Engineer: The target is a peptidase C39 domain-containing protein from the DPANN group.

Target sequence: MTLAYFEQEKEHTCGPASGRMILASFGVHRREHDIAKVLRTKKSGTNDDSFIKLAEKYQLQYLFMRNADLKKLKGLQKSGYKIIVSYWYTPDKTGHYAVLHKVGSKYVHLLDPWVGPNHKYSISYFRKLWDWSVCEKPDTNRRWFFAVKEA

Starting minibinder: ESIFEIILEILADMLRARDDFGYELNFGGLDLTAEEVAEIDRAIDRLAAAAARDPDGSRSRHRLRVRRSRSR

A model of the two together, with the target as the first chain:
Amino acid sequence: MTLAYFEQEKEHTCGPASGRMILASFGVHRREHDIAKVLRTKKSGTNDDSFIKLAEKYQLQYLFMRNADLKKLKGLQKSGYKIIVSYWYTPDKTGHYAVLHKVGSKYVHLLDPWVGPNHKYSISYFRKLWDWSVCEKPDTNRRWFFAVKEA
Amino acid sequence: ESIFEIILEILADMLRARDDFGYELNFGGLDLTAEEVAEIDRAIDRLAAAAARDPDGSRSRHRLRVRRSRSR
């Protein structure tokens, strides 16, 4: 199944754009603005827990956690889940959402609503970004993902 | 590997963790059988018991939030 790509329309809408890509992968087509309303996205961004609202509105199975590892992501993808990750985007010094395309042997590949549809990081560097270990603030999103699947 | 097996692996990792980082696991709407739900509940009980044995230690910082769907 090919994931559709959508660039985020505003600086703070990486969550809604990621949600839009996920919904499109299930044949649900919505505008970023409508998804932002469901997620209660503010100028400061999208809260991690708001993705529950998206999953419940569209009757999706969901699982999310912190302190995950790449093996969990691979296993969930093999089980048919679509996955959003939260990682530290160093150029802008901000938390950032993107859709996981795949975990390869050398790279983690992302559909990144800010950077582009073919964005990748080496596995070792992604671990640092996903761990938020290069961020000086207390880590509340450490190795976080949100996984969804049709009911 | 089924979602049931993945959840059990997550819960086992949480029980064995030595780090003080907060774990949070939430799920809903999953297609689990009643027997699978019962097994997951037992694993959650083991985490709760471990936290109770060391209420002032590092394991008291584990945060588990479980939201389960019906089994079918």

Analyst: None of these binders has been made or tested; all structures and binding effects are predictions.

Engineer: Should I expect E1->Y/F27->D in the binder to leave binding intact, or change it?

Analyst: Change it, much for the worse: no reliable binding pose is predicted. In the starting binder, E1's backbone hydrogen-bonds to target S79, and F27 rests against target L63. Putting a charge beside that leucine is plausibly costly, though the two mutations aren't separated.

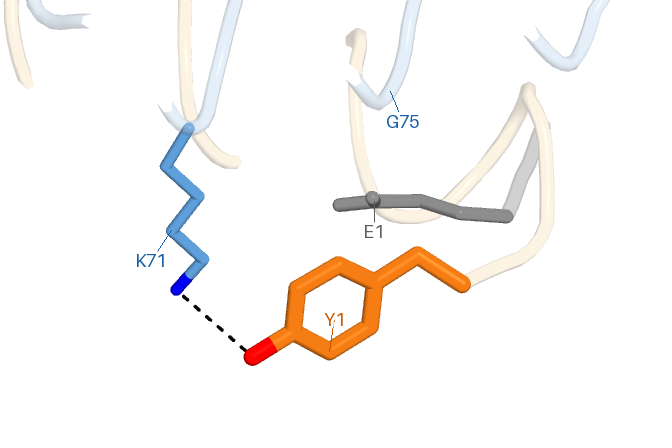
E1->Y, with the old side chain gray, the new one orange, and target K71 and G75 blue. Each close-up shows one of several predicted models, with close polar atoms joined by dashes; the description keeps to bonds found in a majority of the models.

Engineer: Is E24->R/D31->E expected to increase affinity?

Analyst: No; a decrease is expected. Binder E24 pairs backbones and forms a salt bridge with target R66. Arginine may repel that partner: the binder adopts a different pose, with R24 meeting target E56, L60 and Y62. Binder position 31 loses its faint contact with target Q61.

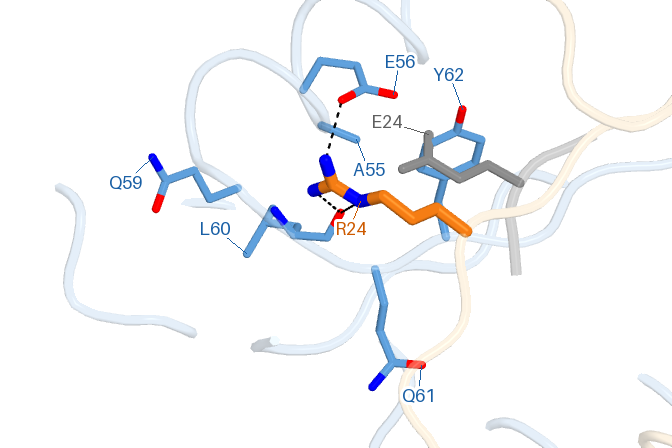
E24->R near target E56, L60 and Y62, with the old binder laid onto the new pose.

Engineer: True or false: I6->V/L25->A/F27->L strengthens binding.

Analyst: False; predicted binding gets far weaker, with no dependable pose. Binder I6 normally sits against target G75 and L76, while binder L25 and F27 cover target L63. All three replacements are smaller, which probably leaves this hydrophobic patch underfilled.

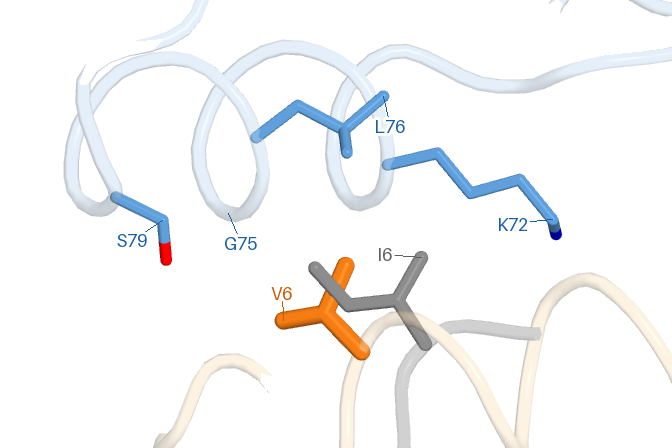
I6->V beside target K72, G75, L76 and S79.

Engineer: Relative to the starting design, would I10->V/E24->D/G29->W raise or lower binding?

Analyst: Lower it sharply, by prediction. Originally, binder I10 touches target M65 and K72, E24 reaches target R66, and G29 grazes target Q61. Shorter side chains may fall short and tryptophan may crowd the loop, but there is no trustworthy pose to check.

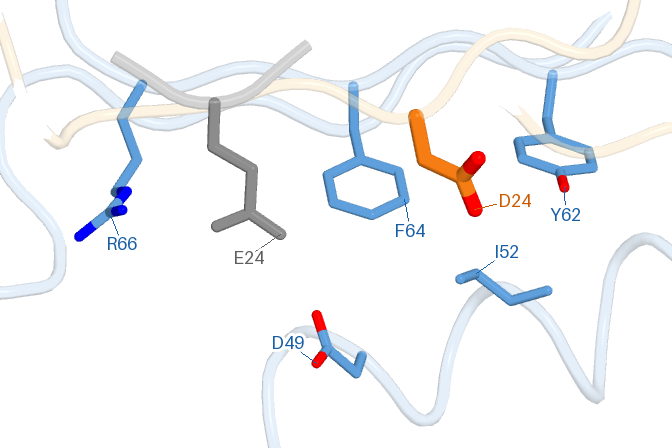
E24->D near target D49, F64 and R66, with the variant laid onto the earlier pose.

Engineer: Would the G22->A/L25->A/R67->Q variant be preferred for engaging the target?

Analyst: No, the starting design is predicted to bind far better. Binder A22 keeps the backbone hydrogen bond to target N67, and Q67 gains a hydrogen bond to target Y62. But binder positions 25 and 7 both lose their packing against target L63, which likely outweighs that gain.

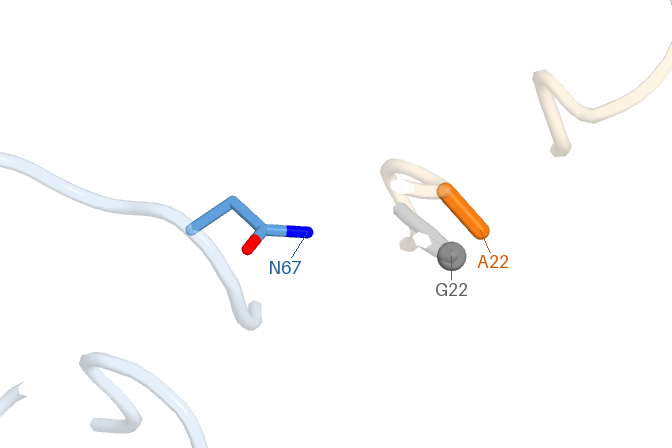
G22->A beside target N67.

Engineer: In what direction, if any, would I6->V/F27->Y/R67->Y move binding?

Analyst: Steeply downward in the prediction, leaving no credible pose. Valine trims the side chain facing target G75 and L76, and Y27 adds a hydroxyl to a ring that lies against target L63. Either could disturb packing. Binder R67 only brushes the target beforehand, so its share is unclear.

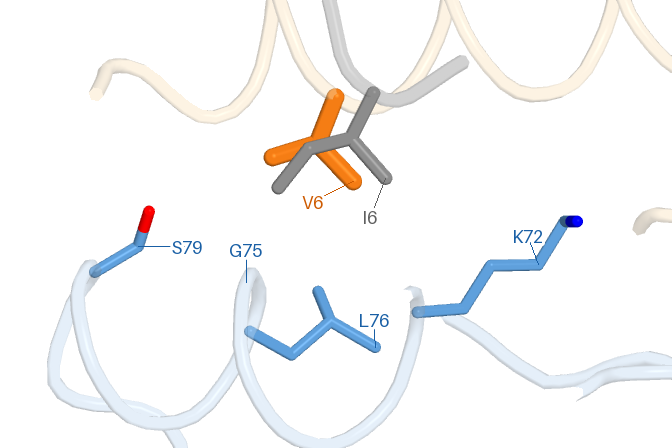
I6->V with target K72, G75, L76 and S79.

Engineer: Should I expect G29->N/G57->A to leave binding intact, or change it?

Analyst: Change it for the better, the prediction says, so this becomes the current lead. Where binder G29 merely grazes target Q61, N29 hydrogen-bonds to the backbone of target L60, plausibly anchoring the loop. Position 57 makes no lasting contact either way, though alanine could help indirectly.

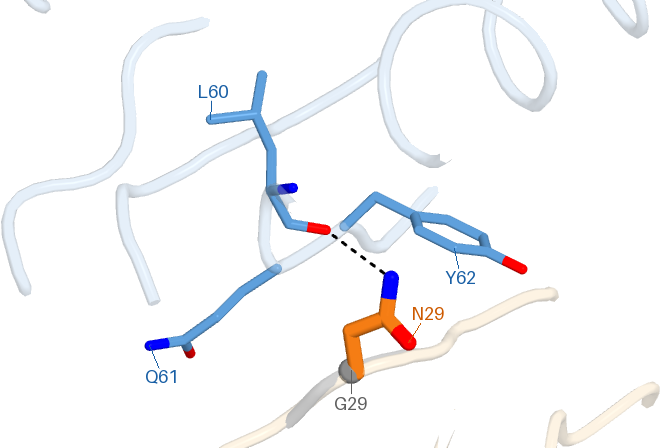
G29->N beside target L60, Q61 and Y62.

Engineer: Is adding F21->E/N26->I expected to increase affinity?

Analyst: Yes, an increase is expected, and both mutations carry forward. Binder I26 keeps the backbone pairing and packing with target F64 and also reaches target I52. Isoleucine suits both a strand and those nonpolar neighbours, which may explain the gain. Binder position 21 trades packing against target R142 for a light touch on target N67.

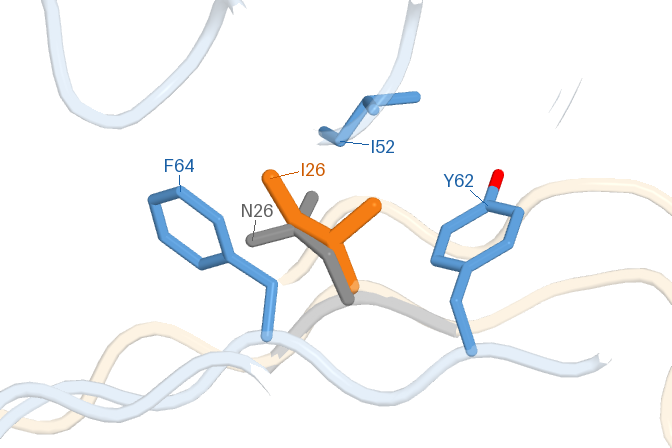
N26->I beside target I52, Y62 and F64.

Engineer: True or false: E9->W/D31->S/R70->W strengthens binding.

Analyst: False; modelled binding gets weaker. Binder W9 lies against target K71 and K72, which glutamate only skims. However, position 31 loses its backbone hydrogen bond to target Q61, W70 makes no steady contact, and binder I6 leaves target G75. The added packing apparently doesn't repay those losses.

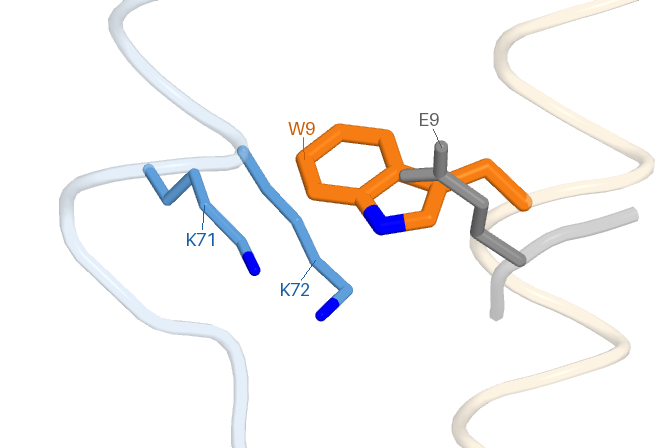
E9->W beside target K71 and K72.

Engineer: Relative to the current lead, would E1->S/L30->N raise or lower binding?

Analyst: Neither; predicted binding is about the same, and the lead stays. Binder position 1 loses its hydrogen bond to target S79, while N30 replaces glancing contacts with a hydrogen bond to target Y62's backbone. Binder E9 also gains a salt bridge to target K71, so the changes may cancel.

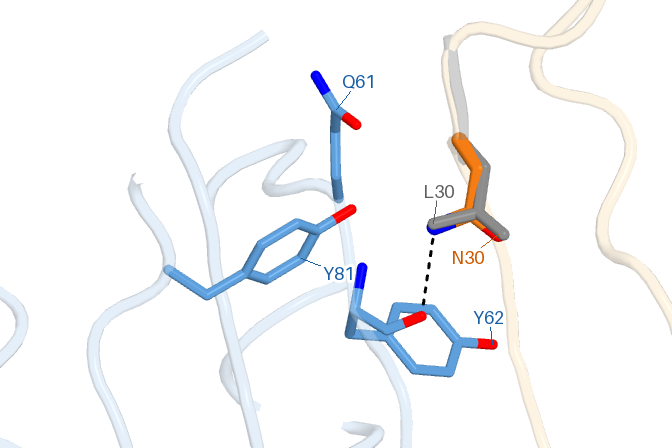
L30->N beside target Q61, Y62 and Y81.

Engineer: Would G22->E/I26->V/R70->Y be preferred over the current lead?

Analyst: No; neither is predicted to bind better, so the lead is kept. Binder position 22 exchanges its backbone bond to target N67 for a salt bridge with target R66. That may offset the smaller V26 losing target I52 and binder R67 losing its salt bridge to target E56. Binder Y70 finds no steady partner.

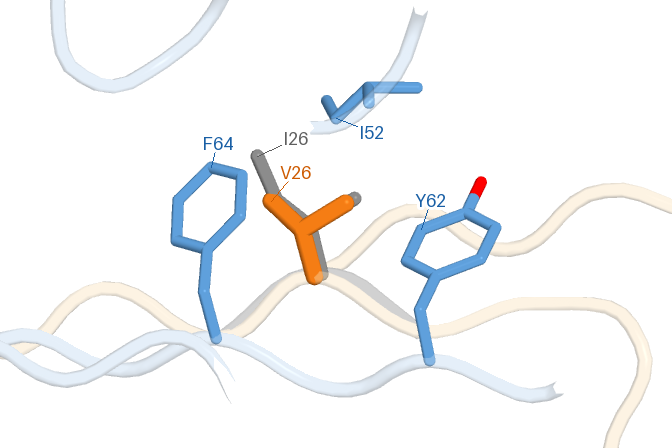
I26->V beside target I52, Y62 and F64.

Engineer: In what direction, if any, would L25->Y/R67->Y move binding?

Analyst: Far downward, as computed. Binder Y25 lies against target M65 instead of L63, suggesting that the ring doesn't fit leucine's place. Binder Y67 also gives up arginine's salt bridge to target E56, so both mutations may contribute.

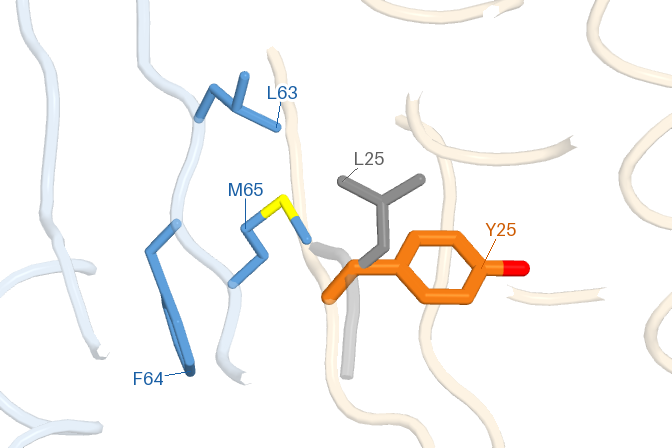
L25->Y beside target L63, F64 and M65.

Engineer: Should I expect E1->N/N29->F to leave binding intact, or change it?

Analyst: Expect a change for the worse. Binder N1 retains the backbone bond to target S79. F29 spreads over target E56, L60 and Y62 but cannot make asparagine's hydrogen bond to the L60 backbone. A polar anchor seems more useful here than extra surface.

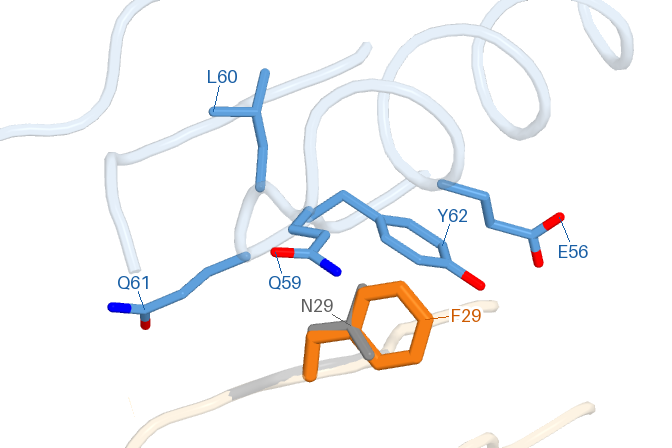
N29->F beside target E56, L60 and Y62.

Engineer: Is Y23->T/G28->Y expected to increase affinity?

Analyst: No; a large decrease is expected. Binder T23 hydrogen-bonds to target N67 but loses tyrosine's packing against target M65 and N67. Binder Y28 keeps its backbone pairing with target Y62 and adds side-chain contact. Meanwhile E24 comes off target F64 and I26 off target I52, suggesting a less snugly seated strand.

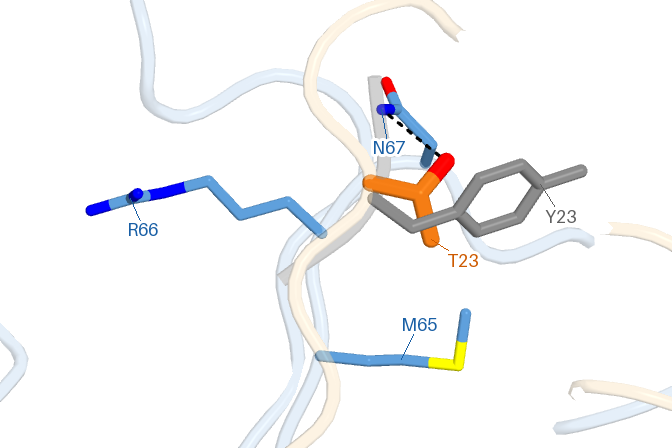
Y23->T beside target M65, R66 and N67.

Engineer: True or false: E21->N/G28->V strengthens binding.

Analyst: False; computed binding gets much weaker. Binder position 21 hardly touches the target before or after. V28 adds packing against target Y62, but the same E24 and I26 contacts disappear, along with N29's bond to target L60. Both replacements of G28 suggest that a bulky side chain there disturbs its neighbours.

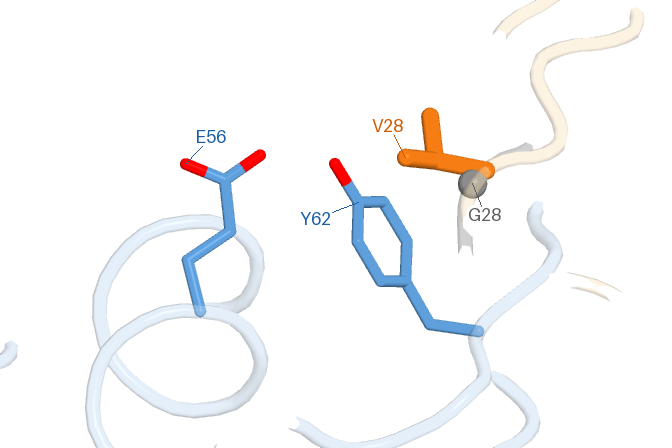
G28->V beside target E56 and Y62.

Engineer: Would S2->N/E9->I raise or lower binding relative to the current lead?

Analyst: Neither; binding is expected to stay about level, and the lead stands. Binder position 2 only skims target S79, and position 9 target K72, before and after. Such marginal contacts probably contribute little.

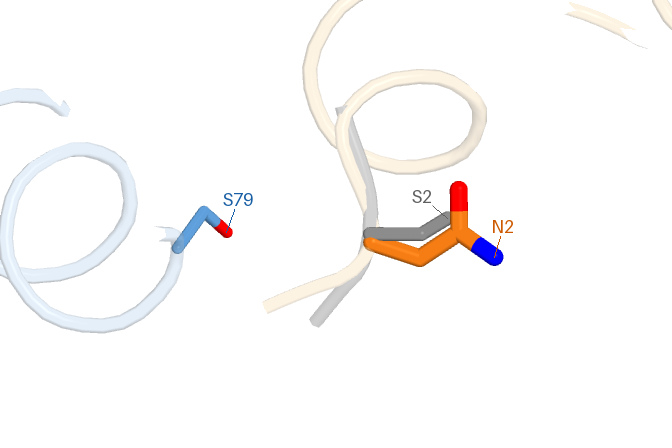
S2->N beside target S79.

Engineer: Would the I6->L/L25->P variant be preferred?

Analyst: No, the current lead is predicted to bind far better. Binder L6 still meets target G75 and L76, but P25 scarcely reaches target L63. The pose shifts, and binder E24 loses its backbone pairing with target R66. Proline, with its constrained backbone and missing amide hydrogen, probably distorts the strand.

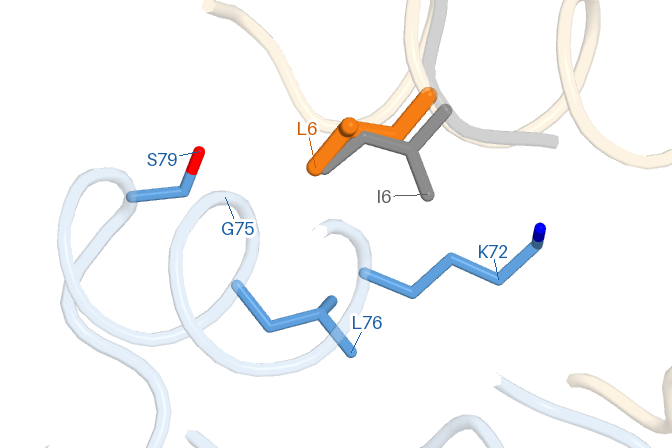
I6->L beside target K72, G75, L76 and S79.

Engineer: In what direction, if any, would G22->S/A34->P/S69->R move binding?

Analyst: Upward in the prediction, making this the current lead. Binder R69 forms a salt bridge with target E56, where serine has no steady contact. S22 preserves the backbone bond to target N67, and position 34 still has no stable partner. The new charge pair is the likeliest cause, though it isn't isolated.

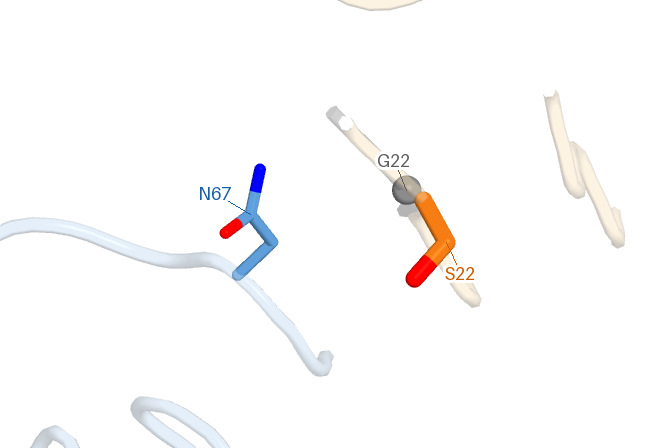
G22->S beside target N67.

Engineer: Should I expect H62->R/S71->N to leave binding intact, or change it?

Analyst: Leave it essentially intact, by prediction, so neither mutation is kept. These binder loop positions make no lasting target contact before or after, which fits that result.

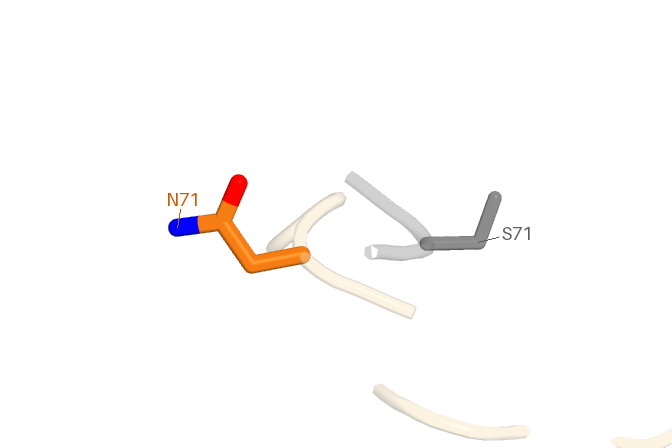
S71->N, with no target residue close enough to be drawn.

Engineer: Which design comes out best overall?

Analyst: The one carrying F21->E/G22->S/N26->I/G29->N/A34->P/G57->A/S69->R. It is predicted to bind far better than the start, with a confidently modelled interface.

Final sequence: ESIFEIILEILADMLRARDDESYELIFGNLDLTPEEVAEIDRAIDRLAAAAARDPDASRSRHRLRVRRRRSR

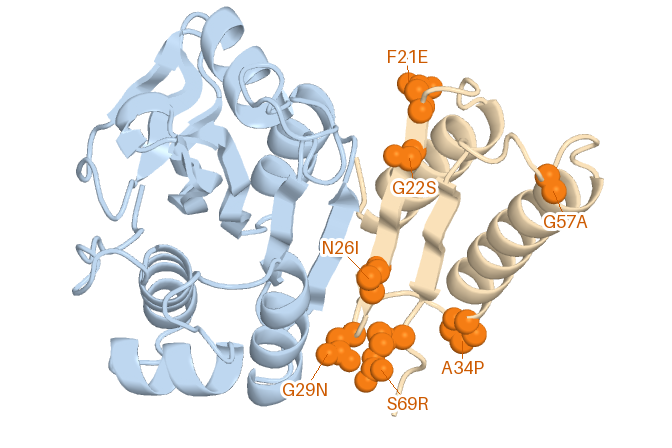
The final complex, with the target pale blue, the binder pale orange, and side chains that differ from the start as orange spheres.

Engineer: What does this target want from a binder?

Analyst: The predictions favor a strand whose positions 24, 26 and 28 pair backbones with target R66, F64 and Y62. Along it, they favor tyrosine at 23, glutamate at 24, a branched hydrophobic residue at 26 and glycine at 28. Binder L25, F27 and I7 cover target L63, while the helix's I3, I6 and I10 extend the packing to target Y81, L76 and M65. At the edges, the preferred design has N29 bonding to target L60's backbone and R69 pairing with target E56.

They disfavor shrinking the hydrophobic cluster, putting proline or charge into it, reversing the charge at binder position 24, and adding bulk at 28 or an aromatic ring at 29. Since every variant combines mutations, each of these single-position preferences remains an inference.